# A helical minibinder for an eL8/eL30/eS12/Gadd45 domain protein

The target was a eukaryotic protein containing a ribosomal protein eL8/eL30/eS12/Gadd45 domain. Its site combined a largely hydrophobic patch of strands and helix with bordering loops, exposed backbone and lysines.

Target sequence: MRSGKVALGLKQTVKNLRANKAKMIIIASNTPALTKSEIEYYSMLAKTPVHHFAGSNNDLGTACGKYFRVSVLAVLDAGDSDILRSTAE

The binder was an 89-residue minibinder that faced this site with its first and third helices.

Starting sequence: SNPEDAGLTPAERRRKILLGIAIIRLIIAVVEVLMEPEEYSPAEIREYIRRIDRMIRRIDRAMPRDRQIQLYKRMLQKLKRELEAILAN

Co-folded model of the target and the binder:
């Protein structure tokens, strides 16, 4: 199964936001406030919507089909984003 | 902590979490189609569009006043338009 459609965790989410590859961000309800603020900052710069999921990081992990907790994930942009990455201009 | 969650009974909160999981799973599945559209027939793409329509109706029936859940509709509608664009080409 391809893992390229989502990025999991704070580090990978910020990486993909800075690369302008994220279509949306989903944050679990029990994510620490500092982590939420950091994600919201990068999401604002990238103009990427942030959705606050009502469930815990256990529930979000389940939604991703994972056996581990996921506090934050980025749904990655599909198709020809790499072709357009040259400036989103 | 979404403020709208403060008024939910435990059963209502559980239903909101389960609905959110289903929505997130559908979003991820559709993004996979958009990333590799050549791997899917027009009939399969139409089925994903129907799944989006059904999910939107489920959202409106189950949680018409929940702002968080209603915001997921915006992403689903965007993904539907992208799938429709594939079929038009």
């Amino acid at each position: 199964m391809r893992s390229g459609k989502v990025a999991l965790g704070l580090k990978q989410t910020v990486k993909n936001l800075r690369a302008n590859k994220a279509k949306m961000i989903i944050i679990a309800s029990n994510t620490p406030a500092l982590t939420k603020s950091e994600i919201e900052y990068y999401s604002m710069l990238a103009k990427t919507p942030v959705h606050h999921f009502a469930g815990s990081n256990n529930d979000l992990g389940t939604a991703c089909g994972k056996y581990f907790r996921v506090s934050v994930l980025a749904v990655l942009d599909a198709g020809d984003s790499d072709i357009l990455r040259s400036t989103a201009e | 902590s979404n403020p709208e969650d403060a008024g939910l009974t435990p059963a209502e909160r559980r239903r909101k979490i389960l609905l959110g999981i289903a929505i997130i799973r559908l979003i991820i599945a559709v993004v996979e189609v958009l990333m590799e559209p050549e791997e899917y027939s027009p009939a399969e793409i139409r089925e994903y569009i129907r799944r989006i329509d059904r999910m939107i109706r489920r959202i409106d029936r189950a949680m018409p006043r929940d702002r968080q859940i209603q915001l997921y509709k915006r992403m689903l509608q965007k993904l539907k338009r992208e799938l429709e664009a594939i079929l038009a080409n």

All structures and changes in binding described here were computed, and none was measured. Each mutant carried one replacement and was compared with the parent, meaning the best design up to that point.

## Helix 3 and the target's His51 to Ala54 segment

L79Y, in binder helix 3, lowered predicted affinity and was not kept. Leucine and tyrosine both lay against target Lys23, so the larger ring found no new partner. Elsewhere, binder Glu36 gained a salt bridge with target Lys5, while binder Gln68 lost its hydrogen bond to the backbone of target His52, a loss that may have outweighed the gain.

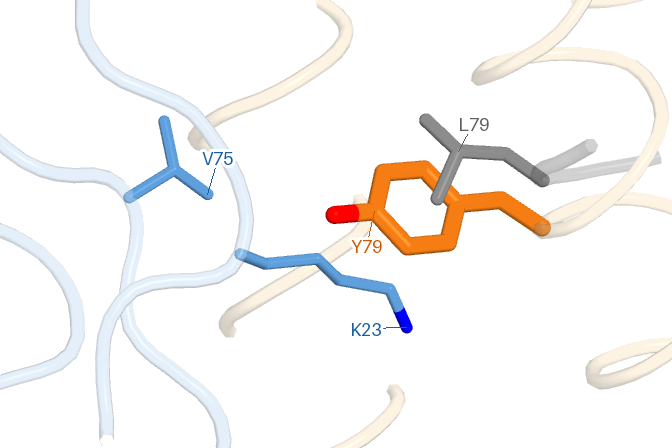
L79Y beside target Lys23 and Val75, with the old side chain gray, the new one orange and target residues blue. These views use one predicted model apiece and draw its polar contacts as dashes; only those that persist from model to model count as bonds in the text.

Q68L made the design far less likely to bind, by the model. In the parent, binder Gln68 rested on target His52 and hydrogen-bonded to its backbone. A leucine side chain cannot form such a bond, which offered a plausible explanation, although the mutant could not be placed reliably enough to inspect its contacts.

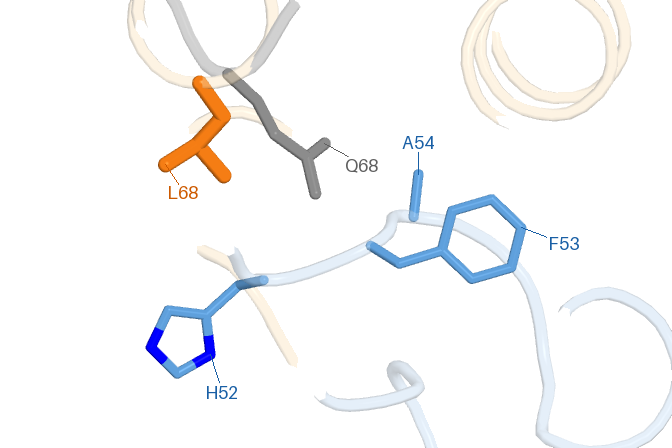
Q68L with target His52, Phe53 and Ala54.

G20E, in helix 1, was predicted to be advantageous, and this mutant became the parent. Glycine had scarcely reached target Phe53, whereas glutamate lay against that ring and hydrogen-bonded to target His51 and the backbone of Ala54. Binder Gln68 also gained packing and hydrogen bonds with His51. The new side chain appeared to fill a gap while pairing with polar groups along its edge.

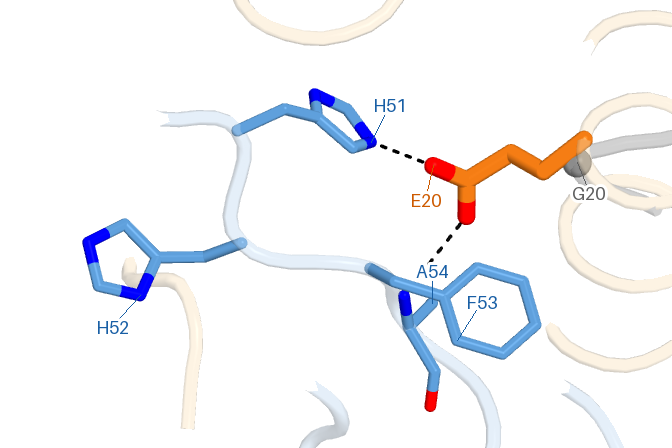
G20E alongside target His51, His52, Phe53 and Ala54.

## Helix 1 along the hydrophobic patch and its borders

Predicted affinity was higher with E32G, which was carried forward with G20E. Binder Glu32 had packed against target Lys5 and formed a salt bridge with it; glycine only grazed that lysine, and binder Met35 regained a contact with it that had disappeared with G20E. These contacts did not clearly explain the improvement, but they suggested that the salt bridge was dispensable, as exposed ion pairs competing with water often are.

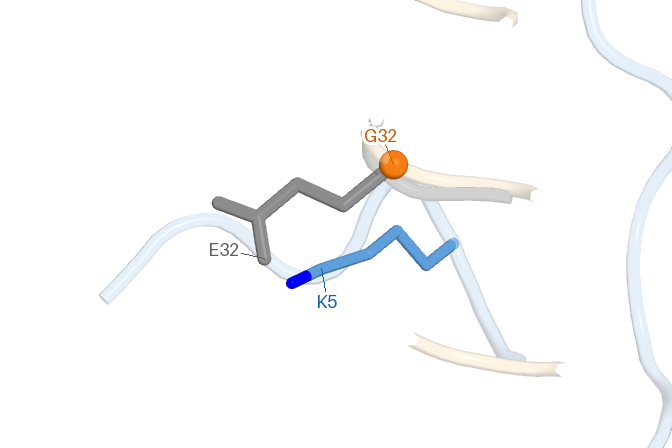
E32G next to target Lys5.

I21V left predicted affinity about the same, and the parent was retained. Valine touched target Phe53 and Ala63 just as isoleucine had. A branched hydrophobic side chain one carbon smaller seemed sufficient for this part of the patch.

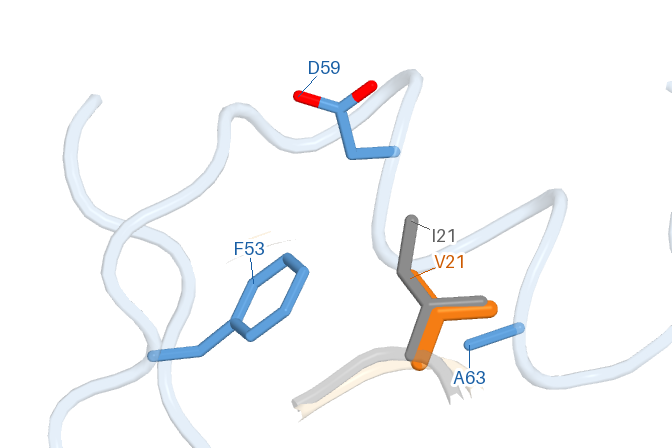
I21V with target Phe53, Asp59 and Ala63.

The V31Y mutant had far lower predicted affinity. Binder Val31 had leaned on target Lys5, while tyrosine met target Lys23 and Val75 instead. Binder Ile28, Met35 and Leu79 lost their respective contacts with target Lys5, Leu76 and Lys23. The ring was probably too bulky to fit without unsettling the packing of both helices.

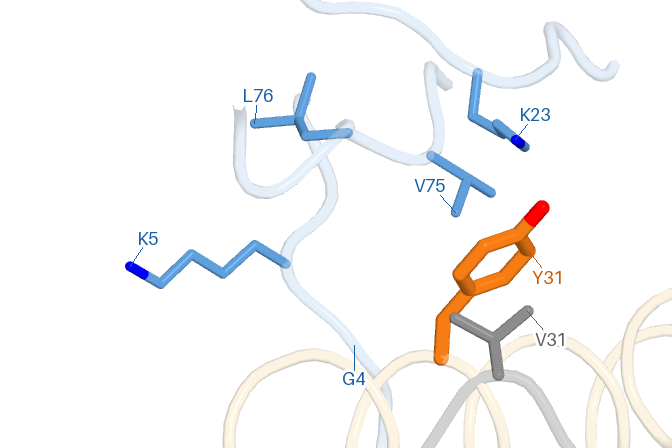
V31Y among target Gly4, Lys5, Lys23, Val75 and Leu76.

I17G was predicted to be severely damaging. Binder Ile17 had covered target Ala54, Gly55 and Asp59, where a loop led into a helix, and the mutant gave no trustworthy bound arrangement. Glycine removed the entire side chain and is also a poor helix former, so lost packing, a less stable helix or both could have been responsible.

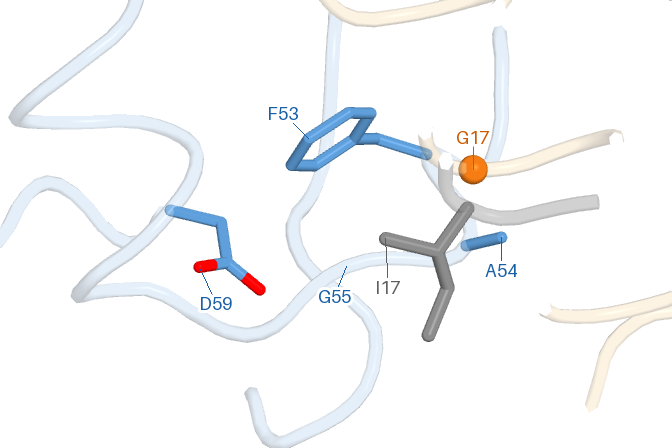
I17G near target Phe53, Ala54, Gly55 and Asp59.

At the adjacent position, K16I was predicted to be tolerated but offered no advantage and was not adopted. Lysine had rested against target Ala54, which isoleucine hardly reached. Binder Ile21 picked up a contact with target Asp59, and binder Leu79 lost its contact with target Lys23. The packing from position 16 appeared to contribute little.

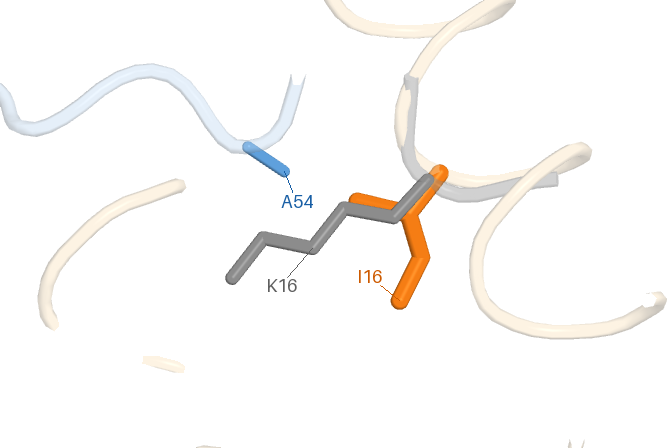
K16I beside target Ala54.

With M35D, at the end of helix 1, the design was about as likely to bind as the parent, by the model. Methionine had spread over target Gly4, Lys5, Leu76 and Ala78. Aspartate merely brushed Lys5 without forming a salt bridge, and binder Ile28 also lost contact with that lysine. Giving up this packing at no evident cost suggested a peripheral role for position 35.

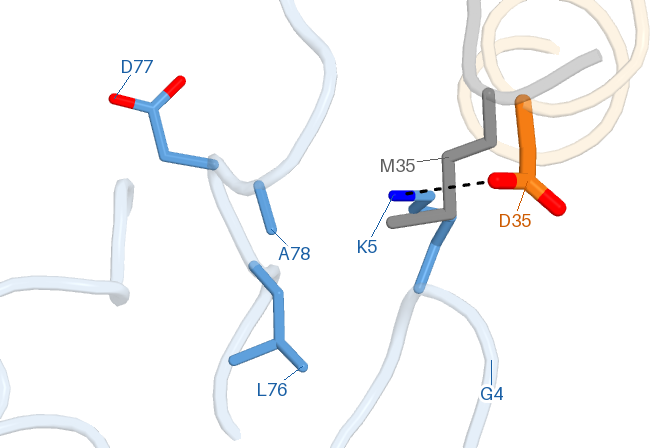
M35D with target Gly4, Lys5, Leu76, Asp77 and Ala78.

M35K placed the opposite charge there and likewise left predicted affinity essentially unchanged, so methionine stayed. Lysine kept the contact with target Ala78 and hydrogen-bonded to the backbone of Asp77, while binder Asn2 gained a hydrogen bond to the backbone of target His52. The added polar contacts brought no net benefit, consistent with an undemanding position.

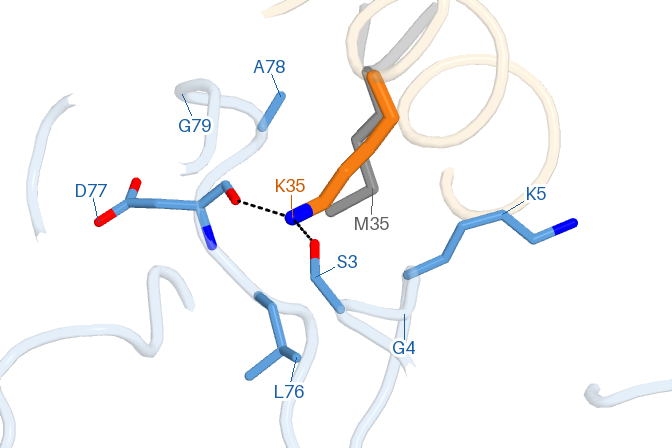
M35K near target Gly4, Lys5, Asp77 and Ala78.

E20M sharply reduced predicted affinity. Methionine preserved the packing against target Phe53 but lacked the glutamate's hydrogen bond to the Ala54 backbone. Binder Lys16 and Met35 lost contact with target Ala54 and Leu76, respectively, while binder Ile21 and Val31 gained contact with target Asp59 and Val75. The result implied that the carboxylate at position 20 supplied something that a flexible hydrophobic chain could not.

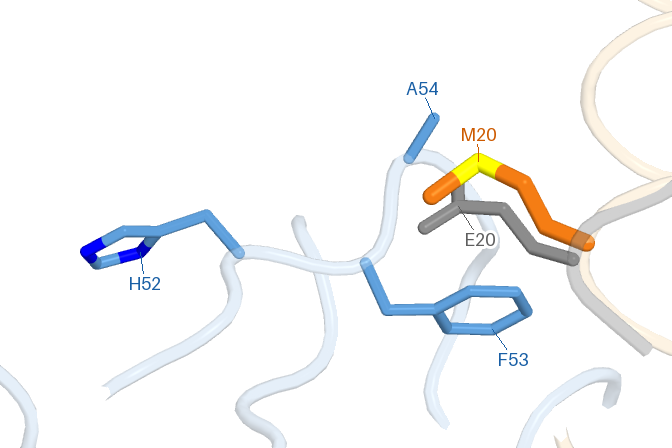
E20M beside target His52, Phe53 and Ala54.

By the model, I28W left the design much less likely to bind. Binder Ile28 had nestled against target Lys5, Val6 and Cys64, between the target's N-terminal segment and a helix. No dependable complex emerged for the tryptophan mutant, so crowding by the large indole ring remained a likely but unconfirmed cause.

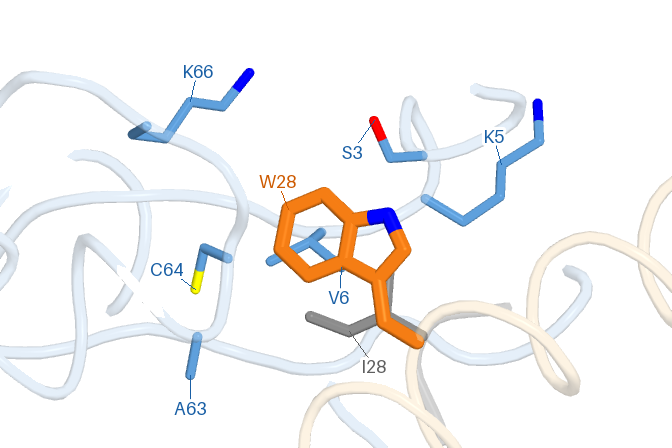
I28W among target Lys5, Val6, Ala63 and Cys64.

## Both helices at the target's strands and adjoining loops

Y72L, in helix 3, raised predicted affinity and joined G20E/E32G in the parent. Both tyrosine and leucine packed against target Met24 and His51, so the contacts alone did not account for the difference. A smaller aliphatic side chain may have fitted these strand residues more comfortably, with no hydroxyl to accommodate.

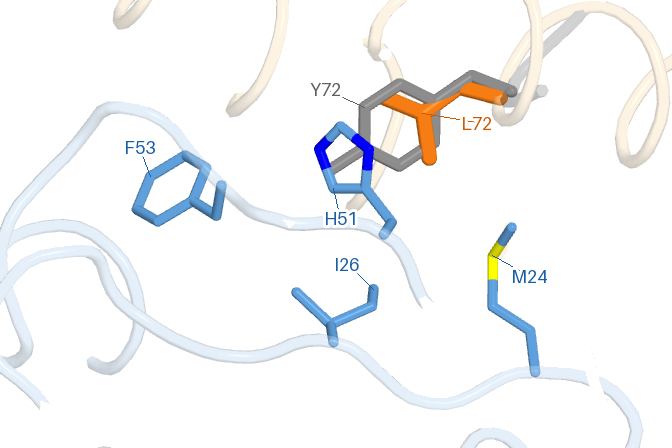
Y72L with target Met24, Ile26, His51 and Phe53.

I27V, in helix 1, was predicted to be tolerated, with no gain to carry forward. The shorter side chain still reached target Val75. As at binder position 21, the extra carbon of isoleucine seemed unnecessary while the hydrophobic contact survived.

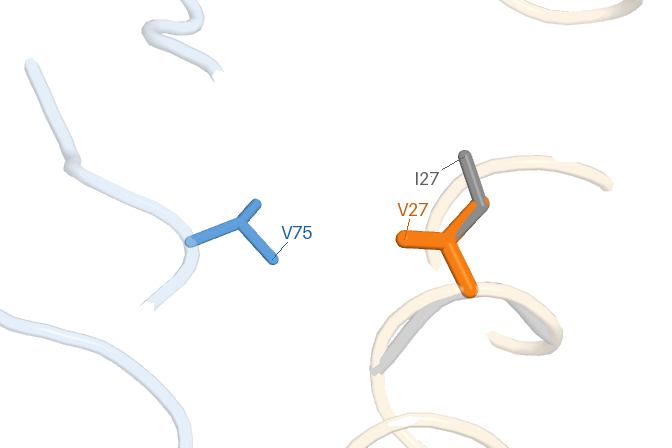
I27V next to target Val75.

The E20F replacement was predicted to be highly damaging. Glutamate had hydrogen-bonded to target His51 and the Ala54 backbone, whereas phenylalanine offered only packing against Ile26 and Phe53. Neighboring contacts also shifted: binder Ile17 gained target Phe53 as Ile24 lost it, binder Ile27 moved from target Val75 to Met24, and binder Ile28 lost target Cys64. Together with E20M, this pointed to a need for hydrogen bonding at position 20, with the ring's bulk perhaps adding a further cost.

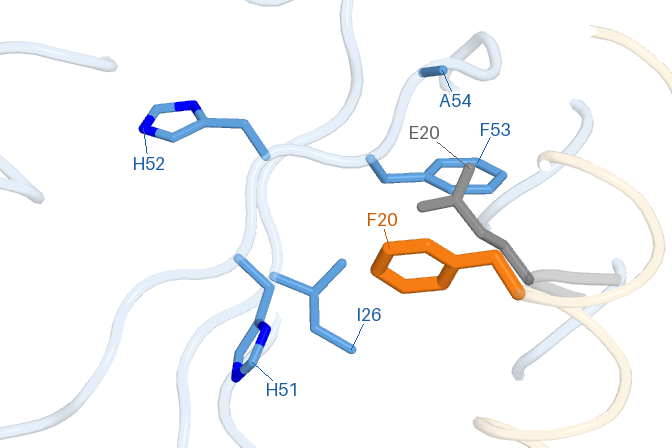
E20F alongside target Ile26, His51, Phe53 and Ala54.

M35F made no appreciable difference to predicted affinity and was set aside. Phenylalanine kept all of methionine's partners and extended to target Asp77 and Ser81. Binder Val31 gained contact with target Val75, while binder Ile28 lost target Lys5. Broader coverage thus fared no better than either charged replacement, reinforcing the inference that this edge contributed little.

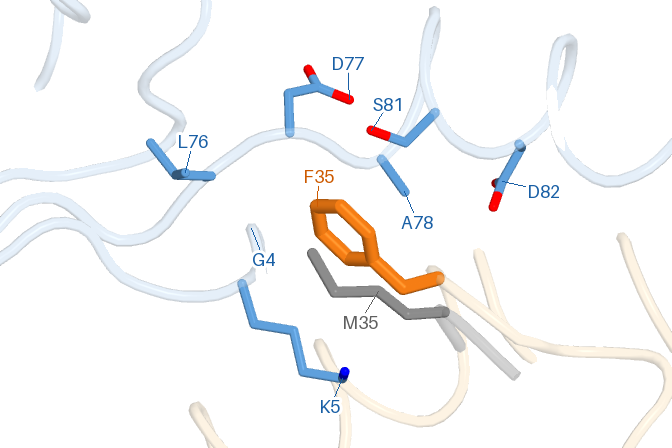
M35F with target Gly4, Lys5, Leu76, Asp77, Ala78 and Ser81.

The L71M mutant roughly matched the parent in predicted affinity, and leucine was retained. Binder Leu71, in helix 3, had only skimmed target Met24, Val50 and His51; methionine settled against these residues and Pro49. The cost of ordering a more flexible side chain may have offset the closer packing.

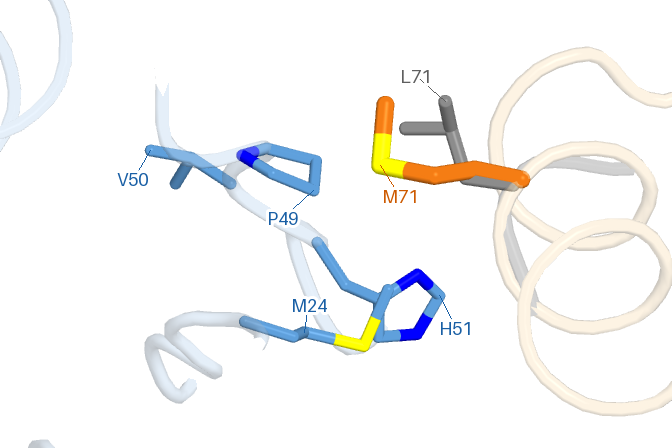
L71M near target Met24, Pro49, Val50 and His51.

## The interface as a whole

The best design in the series was G20E/E32G/Y72L. By the model, it was far more likely to bind than the starting design, and its interface was predicted with confidence.

Final sequence: SNPEDAGLTPAERRRKILLEIAIIRLIIAVVGVLMEPEEYSPAEIREYIRRIDRMIRRIDRAMPRDRQIQLLKRMLQKLKRELEAILAN

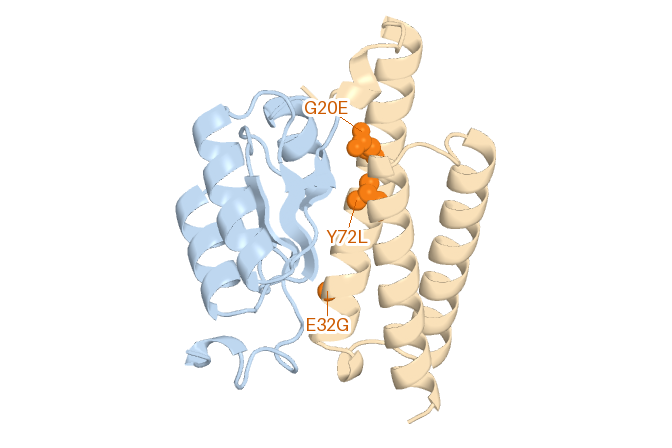
The final complex, with the target pale blue, the binder pale orange and the side chains that differ from the start as orange spheres.

The predictions favored a ridge of aliphatic side chains on helix 1, flanked by hydrogen bonds to the target's His51 to Ala54 segment. Binder Glu20 and Gln68 supplied such bonds, and every hydrophobic replacement tried at either position was strongly disfavored. Along the ridge, the model preferred isoleucine at position 17, over target Ala54 and Gly55, and compact branched residues at 28 and 31, near target Lys5. Either isoleucine or valine served at 21 and 27. Binder Ile24 contacted target Ile26, Phe53 and Ala63 but was never varied, so its importance remained untested, as did that of the salt bridge from binder Glu82 to target Lys23.

On helix 3, the predictions favored leucine over tyrosine at both 72 and 79. Near the end of helix 1, glycine was preferred to glutamate at 32, while position 35 accepted acidic, basic and aromatic side chains alike. Positions 16 and 71 each tolerated the one alternative tried. The changes to avoid, by the model, were removing the polar groups at 20 and 68, stripping the side chain from 17, and placing large aromatic rings at 28 or 31.